# Mutating an antibody Fv against an archaeal Cas2

The target was the CRISPR-associated endonuclease Cas2 from a Candidatus Aenigmatarchaeota archaeon, possibly a single domain of it.

Target sequence: MYLIIFQLGSDSSAMKLKINRKLNKIGARMIQKSVWTHESAQKLIEIASFIRARGGKAMVLEANVVYE

Starting antibody Fv: VH: EVQLVESGAEVKKPGASVKVSCKASGYTFTNSSMHWVRQAPGQRLEWMGWIFPDTDLTKYSQKFQDRVTITRDTSASTAYMELSSLRSEDTAIYYCARLTYYSDSDSDDSDPDALVYWGQGTLVTVSS VL: QSALTQPASVSGSPGQSITISCTGTSSDDVDSDEVSWFQQHPGKAPKLMLYDVSKRPSGVSSRFSGSKSGNTASLTISGLQAEDEADYYCSSEAIFLPYVFGGGTKLTVL

Computed backbone of the complex, before any changes:
């Protein structure tokens, strides 16, 4: 499983909505605010690229659940 | 006034490389990504990649990733696109274009989240 | 090939309205709310006419409007004028294709 973690620069409500739509469209699941999980690293990387092209920060991590 | 001024036309032979420059003025160069888009004669626009000047991060189109390098010089407010191993099908006009950022302000005058400002285009001709 | 499909040409008379379509394939993620439209006159760089499907940048006439239904975005130009004669390109910032451009539509004003 993979995670995307992101932070918007000069945040806008419209940009937050765009990112949420993209994540929902690929079937990603929100773990918490600005942290989403998905089975495809590549799909998360494209969303991270979208954020980075607009001055935001984003990273995609490979993660295993150790404790729930 | 935002301006993107590209370098002059170039004639190259197959197998050579070309480096096109795009000098930006009228905005804070480091705060917007710069995109490169090409157009072969009579053909559609093709996106090649972008650079975000502050972070030096890039993204490339899969079609071009093996041959394109996008760089910048922040002190000169200039972006560069270098395309290597040129072929005749690389004959095209090469544009730089600035992605503006959509503000979350209440103002209707906020910058569009789109490629609003374009350079004049640089014709690169690849012929034997 | 991921592509946006546009008609090759459309025509209309001065004062009429015309619509140009832009359709993504089923294999593309191009049905998002992030469709842009560009006007290109011969020998000129593209000019942004619409973004986010229907938003007009400052200085673009209200004669230009946009909509989307499913995988198809539409540009409508009302009150056609001779200066509207140009090539028109749609683009989408899809999840897999940061910028995909349509093949272009040549608008002729008769």
């Amino acid at each position: 499983m993979y995670l995307i973690i992101f932070q918007l620069g000069s945040d806008s409500s419209a940009m937050k909505l765009k990112i949420n739509r993209k994540l929902n469209k690929i079937g990603a699941r929100m773990i918490q605010k600005s942290v989403w999980t998905h089975e495809s690293a590549q799909k998360l990387i494209e969303i991270a690229s979208f954020i980075r092209a607009r001055g935001g920060k984003a990273m995609v991590l490979e993660a295993n659940v150790v404790y729930e | 006034e935002v301006q993107l001024v590209e370098s002059g036309a170039e004639v190259k032979k197959p197998g050579a490389s070309v480096k096109v420059s795009c000098k930006a003025s009228g905005y804070t160069f480091t705060n917007s990504s710069m995109h490169w888009v090409r157009q072969a004669p009579g053909q559609r626009l093709e996106w090649m990649g972008w650079i975000f000047p502050d972070t030096d991060l890039t993204k490339y189109s899969q079609k071009f990733q093996d041959r394109v390098t996008i760089t910048r010089d922040t002190s000169a407010s200039t972006a560069y696109m270098e395309l290597s191993s040129l072929r005749s099908e690389d004959t095209a006009i090469y544009y730089c274009a600035r992605l503006t950022y959509y503000s979350d302000s209440d103002s209707d005058d906020s910058d569009p989240d789109a490629l609003v400002y374009w350079g004049q285009g640089t014709l690169v001709t690849v012929s034997s | 090939q991921s592509a946006l499909t546009q008609p090759a040409s459309v025509s209309g008379s001065p004062g009429q309205s015309i619509t140009i379509s832009c359709t993504g394939t089923s294999s593309d993620d191009v049905d998002s709310d992030e469709v842009s439209w560009f006007q290109q006159h011969p020998g000129k760089a593209p000019k942004l006419m619409l973004y986010d499907v229907s938003k007009r940048p400052s200085g673009v006439s209200s004669r230009f409007s946009g909509s989307k239904s499913g995988n198809t975005a539409s540009l409508t130009i009302s009150g056609l004028q001779a200066e509207d004669e140009a090539d028109y390109y749609c683009s989408s910032e899809a999840i897999f294709l940061p910028y995909v451009f349509g093949g272009g539509t040549k608008l002729t004003v008769l």

All structures and binding effects described here were computed, not measured in a laboratory. Numbering runs sequentially along each chain. Antibody residues are marked heavy or light; unmarked residues are the target's.

The starting design sat against a largely helical, positively charged surface. Heavy Ser33, Trp50, Phe52 and Leu99 surrounded Ala53, while the third heavy loop reached Ser12, Ala14 and Met15. Acidic residues from both chains formed salt bridges with Lys18, Arg21, Lys22, Lys25 and Arg54. This design was the first lead.

1. The first round combined heavy S33N and L99T, and the current lead was predicted to remain by far the better binder. Heavy Ser33 had hydrogen-bonded to the Ala53 backbone, and heavy Leu99 had rested against Ala53 and Arg54. The variant could not be placed reliably, perhaps because enlarging one residue and shortening the other spoiled a close fit.

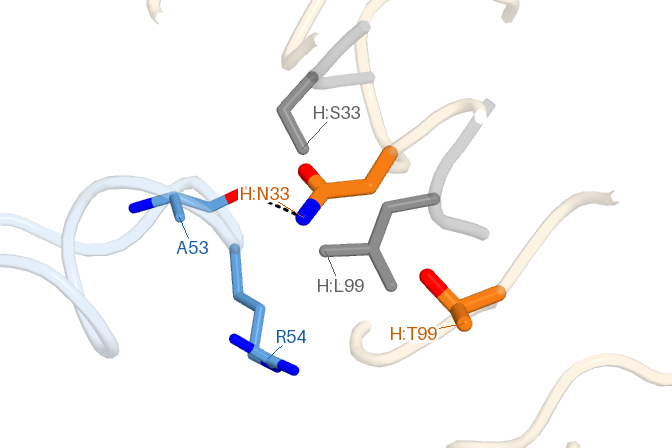
Heavy S33N and L99T beside Ala53 and Arg54, with old side chains gray, new ones orange and target residues blue. These views use one predicted model apiece and draw its polar contacts as dashes; the description keeps to bonds found in a majority of the models.

2. The light D31S and Y99R variant looked like a much worse binder in the model. Serine could not keep light Asp31's salt bridge to Lys25, and arginine put positive charge where light Tyr99 had grazed Arg54. No dependable binding position emerged.

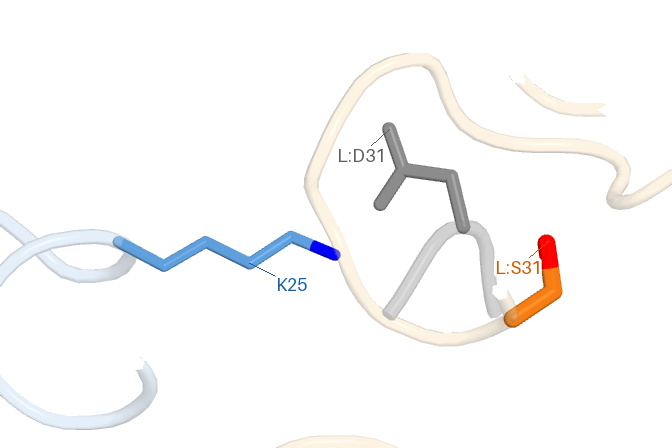
Light D31S near Lys25, overlaid on the earlier design's pose.

3. Per the model, heavy F52S with Y102F probably lowered affinity sharply. The first mutation removed a ring lying against Ala53 and Gly55; the second removed only a hydroxyl from the ring on Ala14 and Met15. With the complex uncertain, their effects could not be separated.

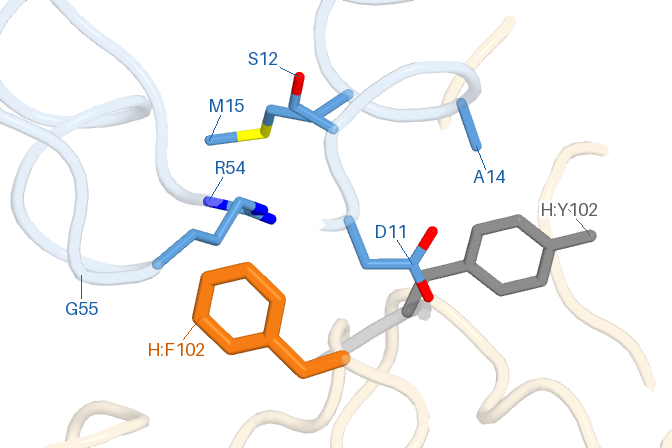
Heavy Y102F with Ser12, Ala14 and Met15.

4. With heavy D113N and light Y99I, the design was expected to fall far behind the current lead. Heavy Asp113 had bridged Lys18 and Arg54, and asparagine keeps its shape without its charge. Light Tyr99 also lost its ring beside Arg54. The variant's placement was unresolved.

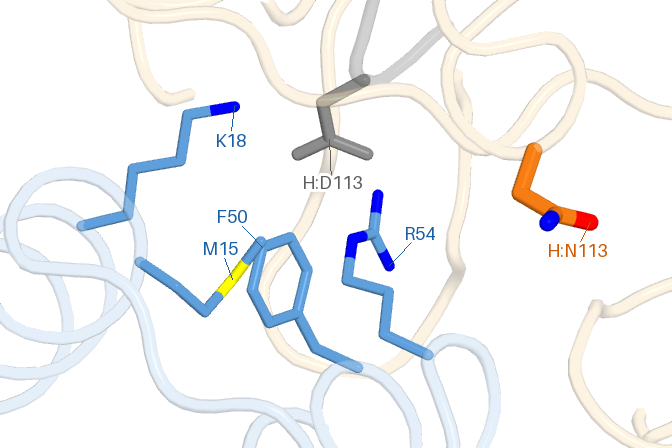
Heavy D113N near Lys18 and Arg54, overlaid on the earlier pose.

5. Heavy Y102S with D113I gave a far weaker predicted binder. Serine offers little surface for Ala14 and Met15, and isoleucine cannot pair with the charges of Lys18 and Arg54. Again, the model found no convincing arrangement.

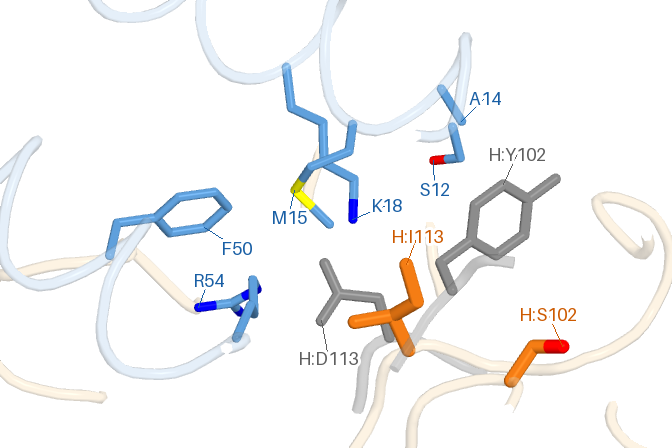
Heavy Y102S and D113I near Met15, Lys18 and Arg54, overlaid on the earlier pose.

6. Heavy M34I with L57D probably raised affinity, according to the model, and became the current lead. Heavy Leu57 had merely leaned on Arg52, whereas aspartate formed a salt bridge with it. Heavy Lys59 also gained a hydrogen bond to Ser49. The charge pair is a plausible explanation, although heavy position 34, which made no lasting contact before or after, may have contributed indirectly.

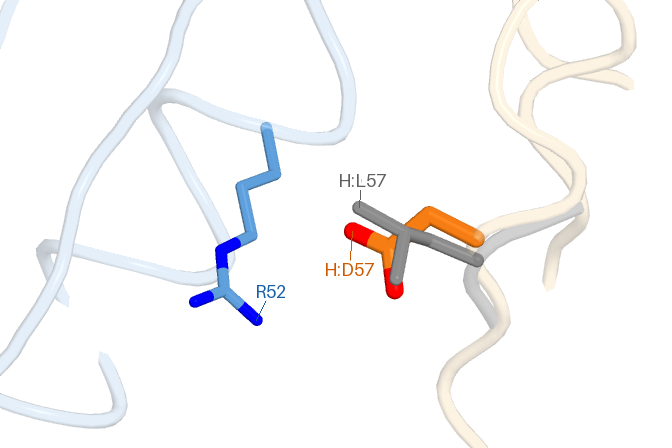
Heavy L57D beside Arg52.

7. Against heavy S105Q with light E93F, the current lead was predicted to be much the better binder. Heavy Ser105 had touched Asp11, and light Glu93 had lain against Phe50 while pairing with Arg54. Phenylalanine might suit Phe50 but supplies no countercharge for Arg54. No reliable pose was found.

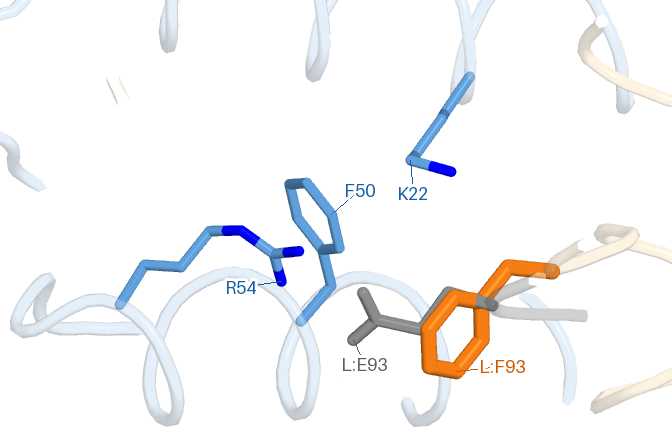
Light E93F among Lys22, Phe50 and Arg54.

8. The heavy Y102L and light D31Y variant appeared far weaker in the model. Heavy Tyr102 had covered Ala14, Met15 and Lys18 and made a backbone hydrogen bond to Ser10; leucine only brushed Ala14 and Met15. Light position 31 exchanged salt bridges with Lys22 and Lys25 for a backbone hydrogen bond to Lys25. Heavy Ser33 and Trp50 also lost packing, suggesting a wider shift.

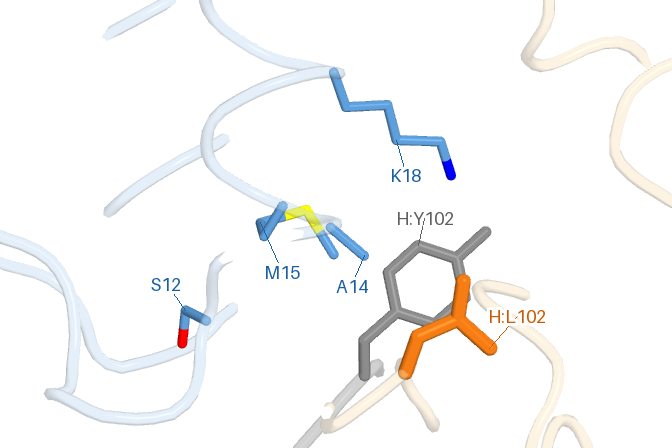
Heavy Y102L with Ala14, Met15 and Lys18.

9. Heavy D113N with light I95V greatly reduced predicted affinity. The asparagine hydrogen-bonded to Arg54 but lost the salt bridges to it and Lys18, while the shorter valine no longer reached Ile26. Light Glu34 picked up Lys18, but heavy Lys59 let go of Glu46. A neutral amide seemed a poor substitute between two positive charges, though it was never tested alone.

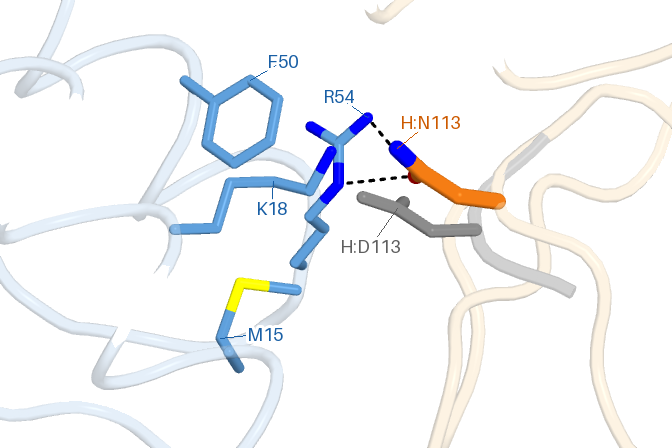
Heavy D113N with Lys18 and Arg54.

10. Heavy S33D with light E93R was expected to leave the current lead far ahead. Aspartate brought negative charge to the Ala53 backbone contact, and arginine turned the attraction to Arg54 into likely repulsion. Either could explain why the complex could not be modelled with confidence.

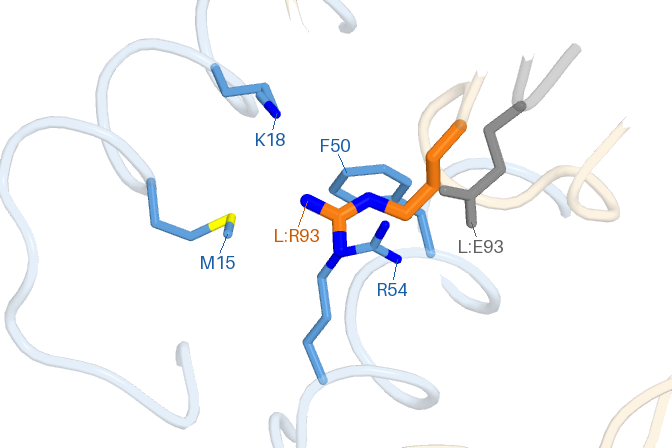
Light E93R near Phe50 and Arg54, overlaid on the earlier pose.

11. The light D31N and D33L variant looked like a worse binder in the prediction. The two aspartates had paired with Arg21, Lys22 and Lys25. Asparagine made no persistent contact, leucine only rested on Lys22, and light Ile95 came away from Ile26. The modest new packing apparently did not repay the losses.

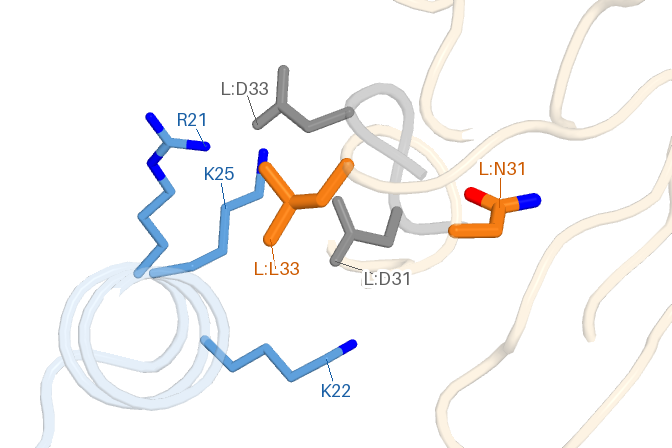
Light D31N and D33L facing Arg21, Lys22 and Lys25.

12. Per the model, light S32G with F96L probably left affinity about unchanged, so the current lead was kept. Glycine gave up a faint contact with Lys25, and leucine only skimmed Lys43, where phenylalanine had packed. Heavy Lys59 lost its hydrogen bond to Ser49. These contacts seemed to matter little.

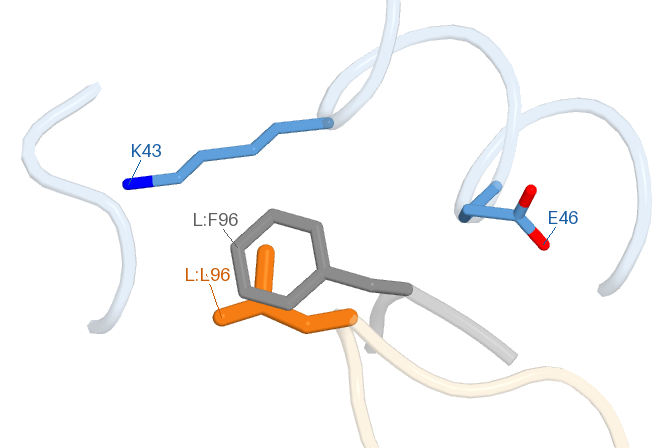
Light F96L near Lys43 and Glu46.

13. With heavy D109W and light D33W, the design was predicted to trail the current lead by a wide margin. Neither tryptophan found a steady partner. Heavy Asp109 had had none either, but light Asp33 had paired with Arg21. Packing on Ala53 and Ser49 also slipped, so the added bulk may have disturbed the loops.

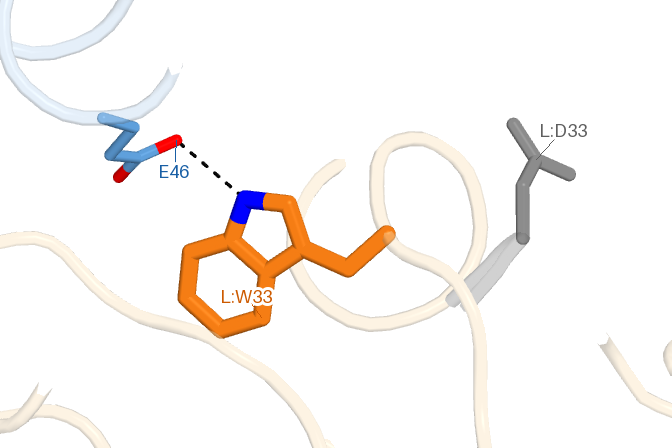
Light D33W and Glu46, with the old binder overlaid on the new pose.

14. The light D31Y and S32I variant looked like a better binder in the model and became the current lead. Tyrosine packed against Lys22 and Lys25 in place of the salt bridges, as a ring can along lysine's hydrocarbon stem. Isoleucine made no steady contact, though it may have shaped the loop. Light D31Y had also appeared in round 8, so that loss probably owed more to heavy Y102L, or else the tyrosine needed its new neighbour.

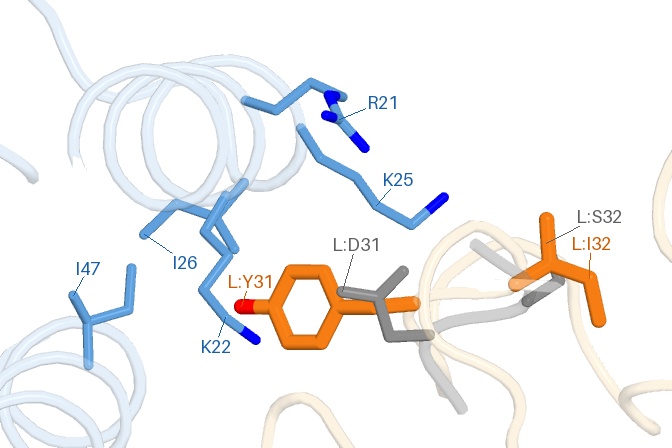
Light D31Y and S32I near Lys22, Lys25 and Ile26.

15. Light E93R with Y99K cut predicted affinity steeply. Both mutations placed positive charge near Arg54, and the first also removed its salt-bridge partner. Repulsion is a reasonable inference, but no trustworthy pose was available to confirm it.

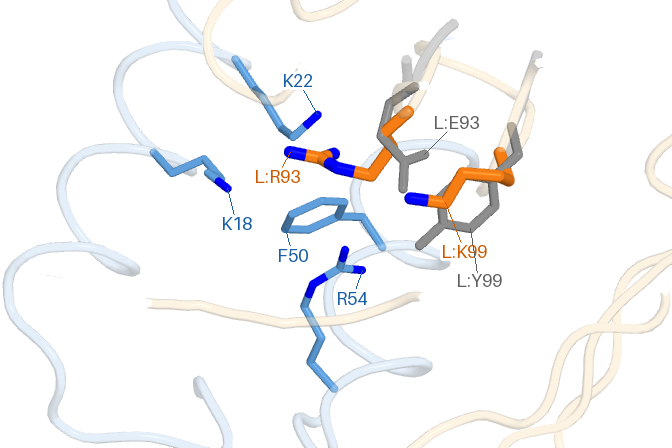
Light E93R and Y99K near Phe50 and Arg54, overlaid on the earlier pose.

16. The current lead was expected to outperform the heavy L99Q and Y102S variant. Glutamine lost leucine's packing on Ala53 and hardly reached Arg54. Serine just grazed Ser12, giving up tyrosine's cover of Ala14, Met15 and Lys18 and its hydrogen bonds to Ser10 and Lys18. Both sites seemed less well filled.

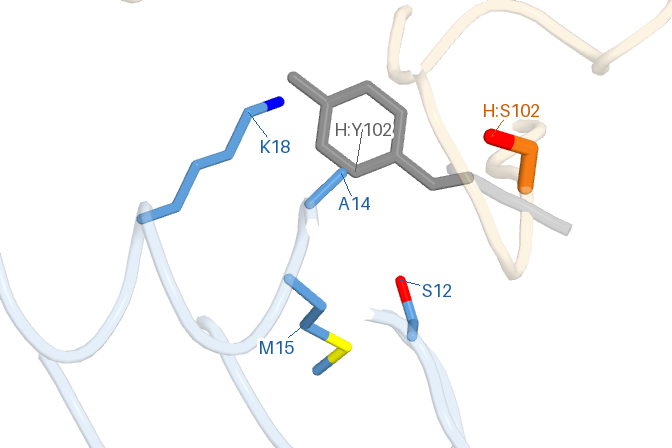
Heavy Y102S with Ser12, Ala14, Met15 and Lys18.

17. Heavy L99F with D104S gave a far poorer modelled binder. Phenylalanine kept Arg54 but lost Ala53, and serine dropped the hydrogen bond to the Asp11 backbone. Heavy Ser33 lost its packing on Ala53, and heavy Tyr102 its bond to Ser10. The ring may have been too large, or the loop may have lost an anchor.

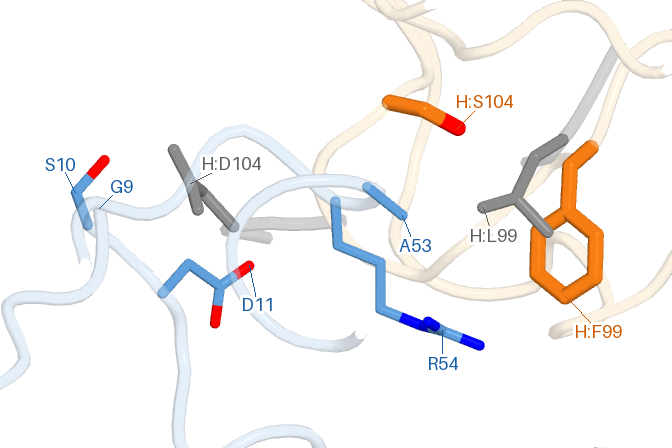
Heavy L99F and D104S near Asp11, Ala53 and Arg54.

18. Heavy Y101F with light Y31D probably lowered affinity, according to the model. Phenylalanine still lay against Arg54 but lacked the hydroxyl to bond with its backbone. The restored aspartate formed salt bridges with Arg21, Lys22 and Lys25, and light Asp33 gained others, while light Ser27 lost its backbone bond to Lys25. Extra charge pairs thus did not ensure a better prediction, though neither mutation was isolated.

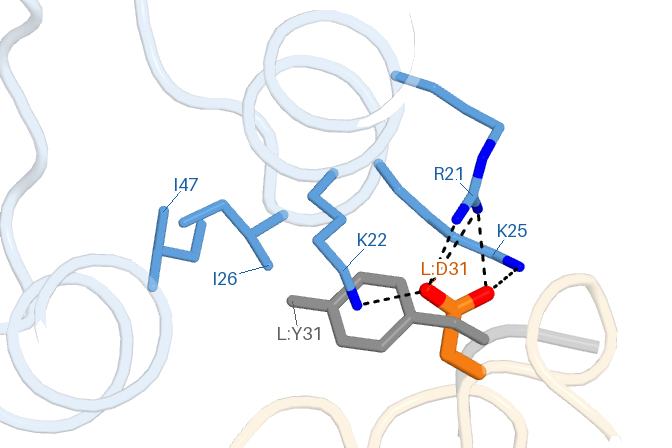
Light Y31D facing Arg21, Lys22 and Lys25.

The best design was the lead from round 14, carrying heavy M34I and L57D and light D31Y and S32I. It was predicted to bind far better than the start, with a confidently modelled interface.

Final sequence: VH: EVQLVESGAEVKKPGASVKVSCKASGYTFTNSSIHWVRQAPGQRLEWMGWIFPDTDDTKYSQKFQDRVTITRDTSASTAYMELSSLRSEDTAIYYCARLTYYSDSDSDDSDPDALVYWGQGTLVTVSS VL: QSALTQPASVSGSPGQSITISCTGTSSDDVYIDEVSWFQQHPGKAPKLMLYDVSKRPSGVSSRFSGSKSGNTASLTISGLQAEDEADYYCSSEAIFLPYVFGGGTKLTVL

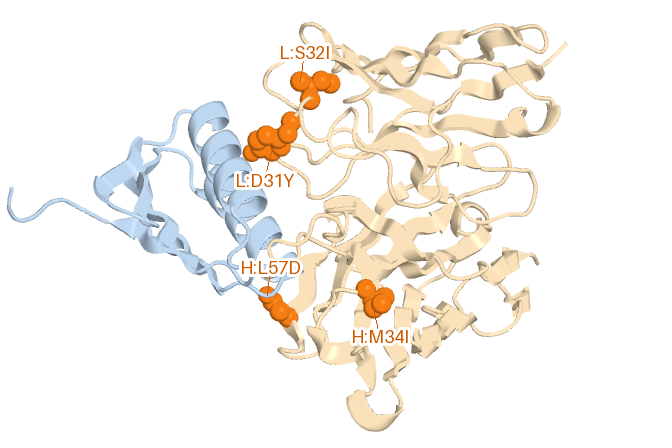
The final complex, with the target pale blue, the binder pale orange and side chains differing from the start as orange spheres.

Because mutations came in pairs, the lessons for single positions are inferences. The predictions favor an acidic centre, with heavy Asp113 and light Glu93 meeting Arg54, supported by light Glu34 and Asp52 at Lys22 and Lys18. Around Ala53 they favor a close fit: small heavy Ser33, medium-sized Leu99, and aromatic Trp50 and Phe52. Heavy Tyr101 and Tyr102 combine packing with hydrogen bonds, and heavy Asp104 holds the Asp11 backbone.

Toward the edges, the predictions favor light Tyr31, alongside Ile32, over Lys22 and Lys25. They also favor heavy Asp57, although its bridge to Arg52 was not among the final design's steady contacts. Light position 96 tolerated leucine. They disfavor positive charge near Arg54, neutralizing the central acids, resizing the side chains around Ala53, replacing heavy Tyr102, and putting hydrophobic bulk at light position 33.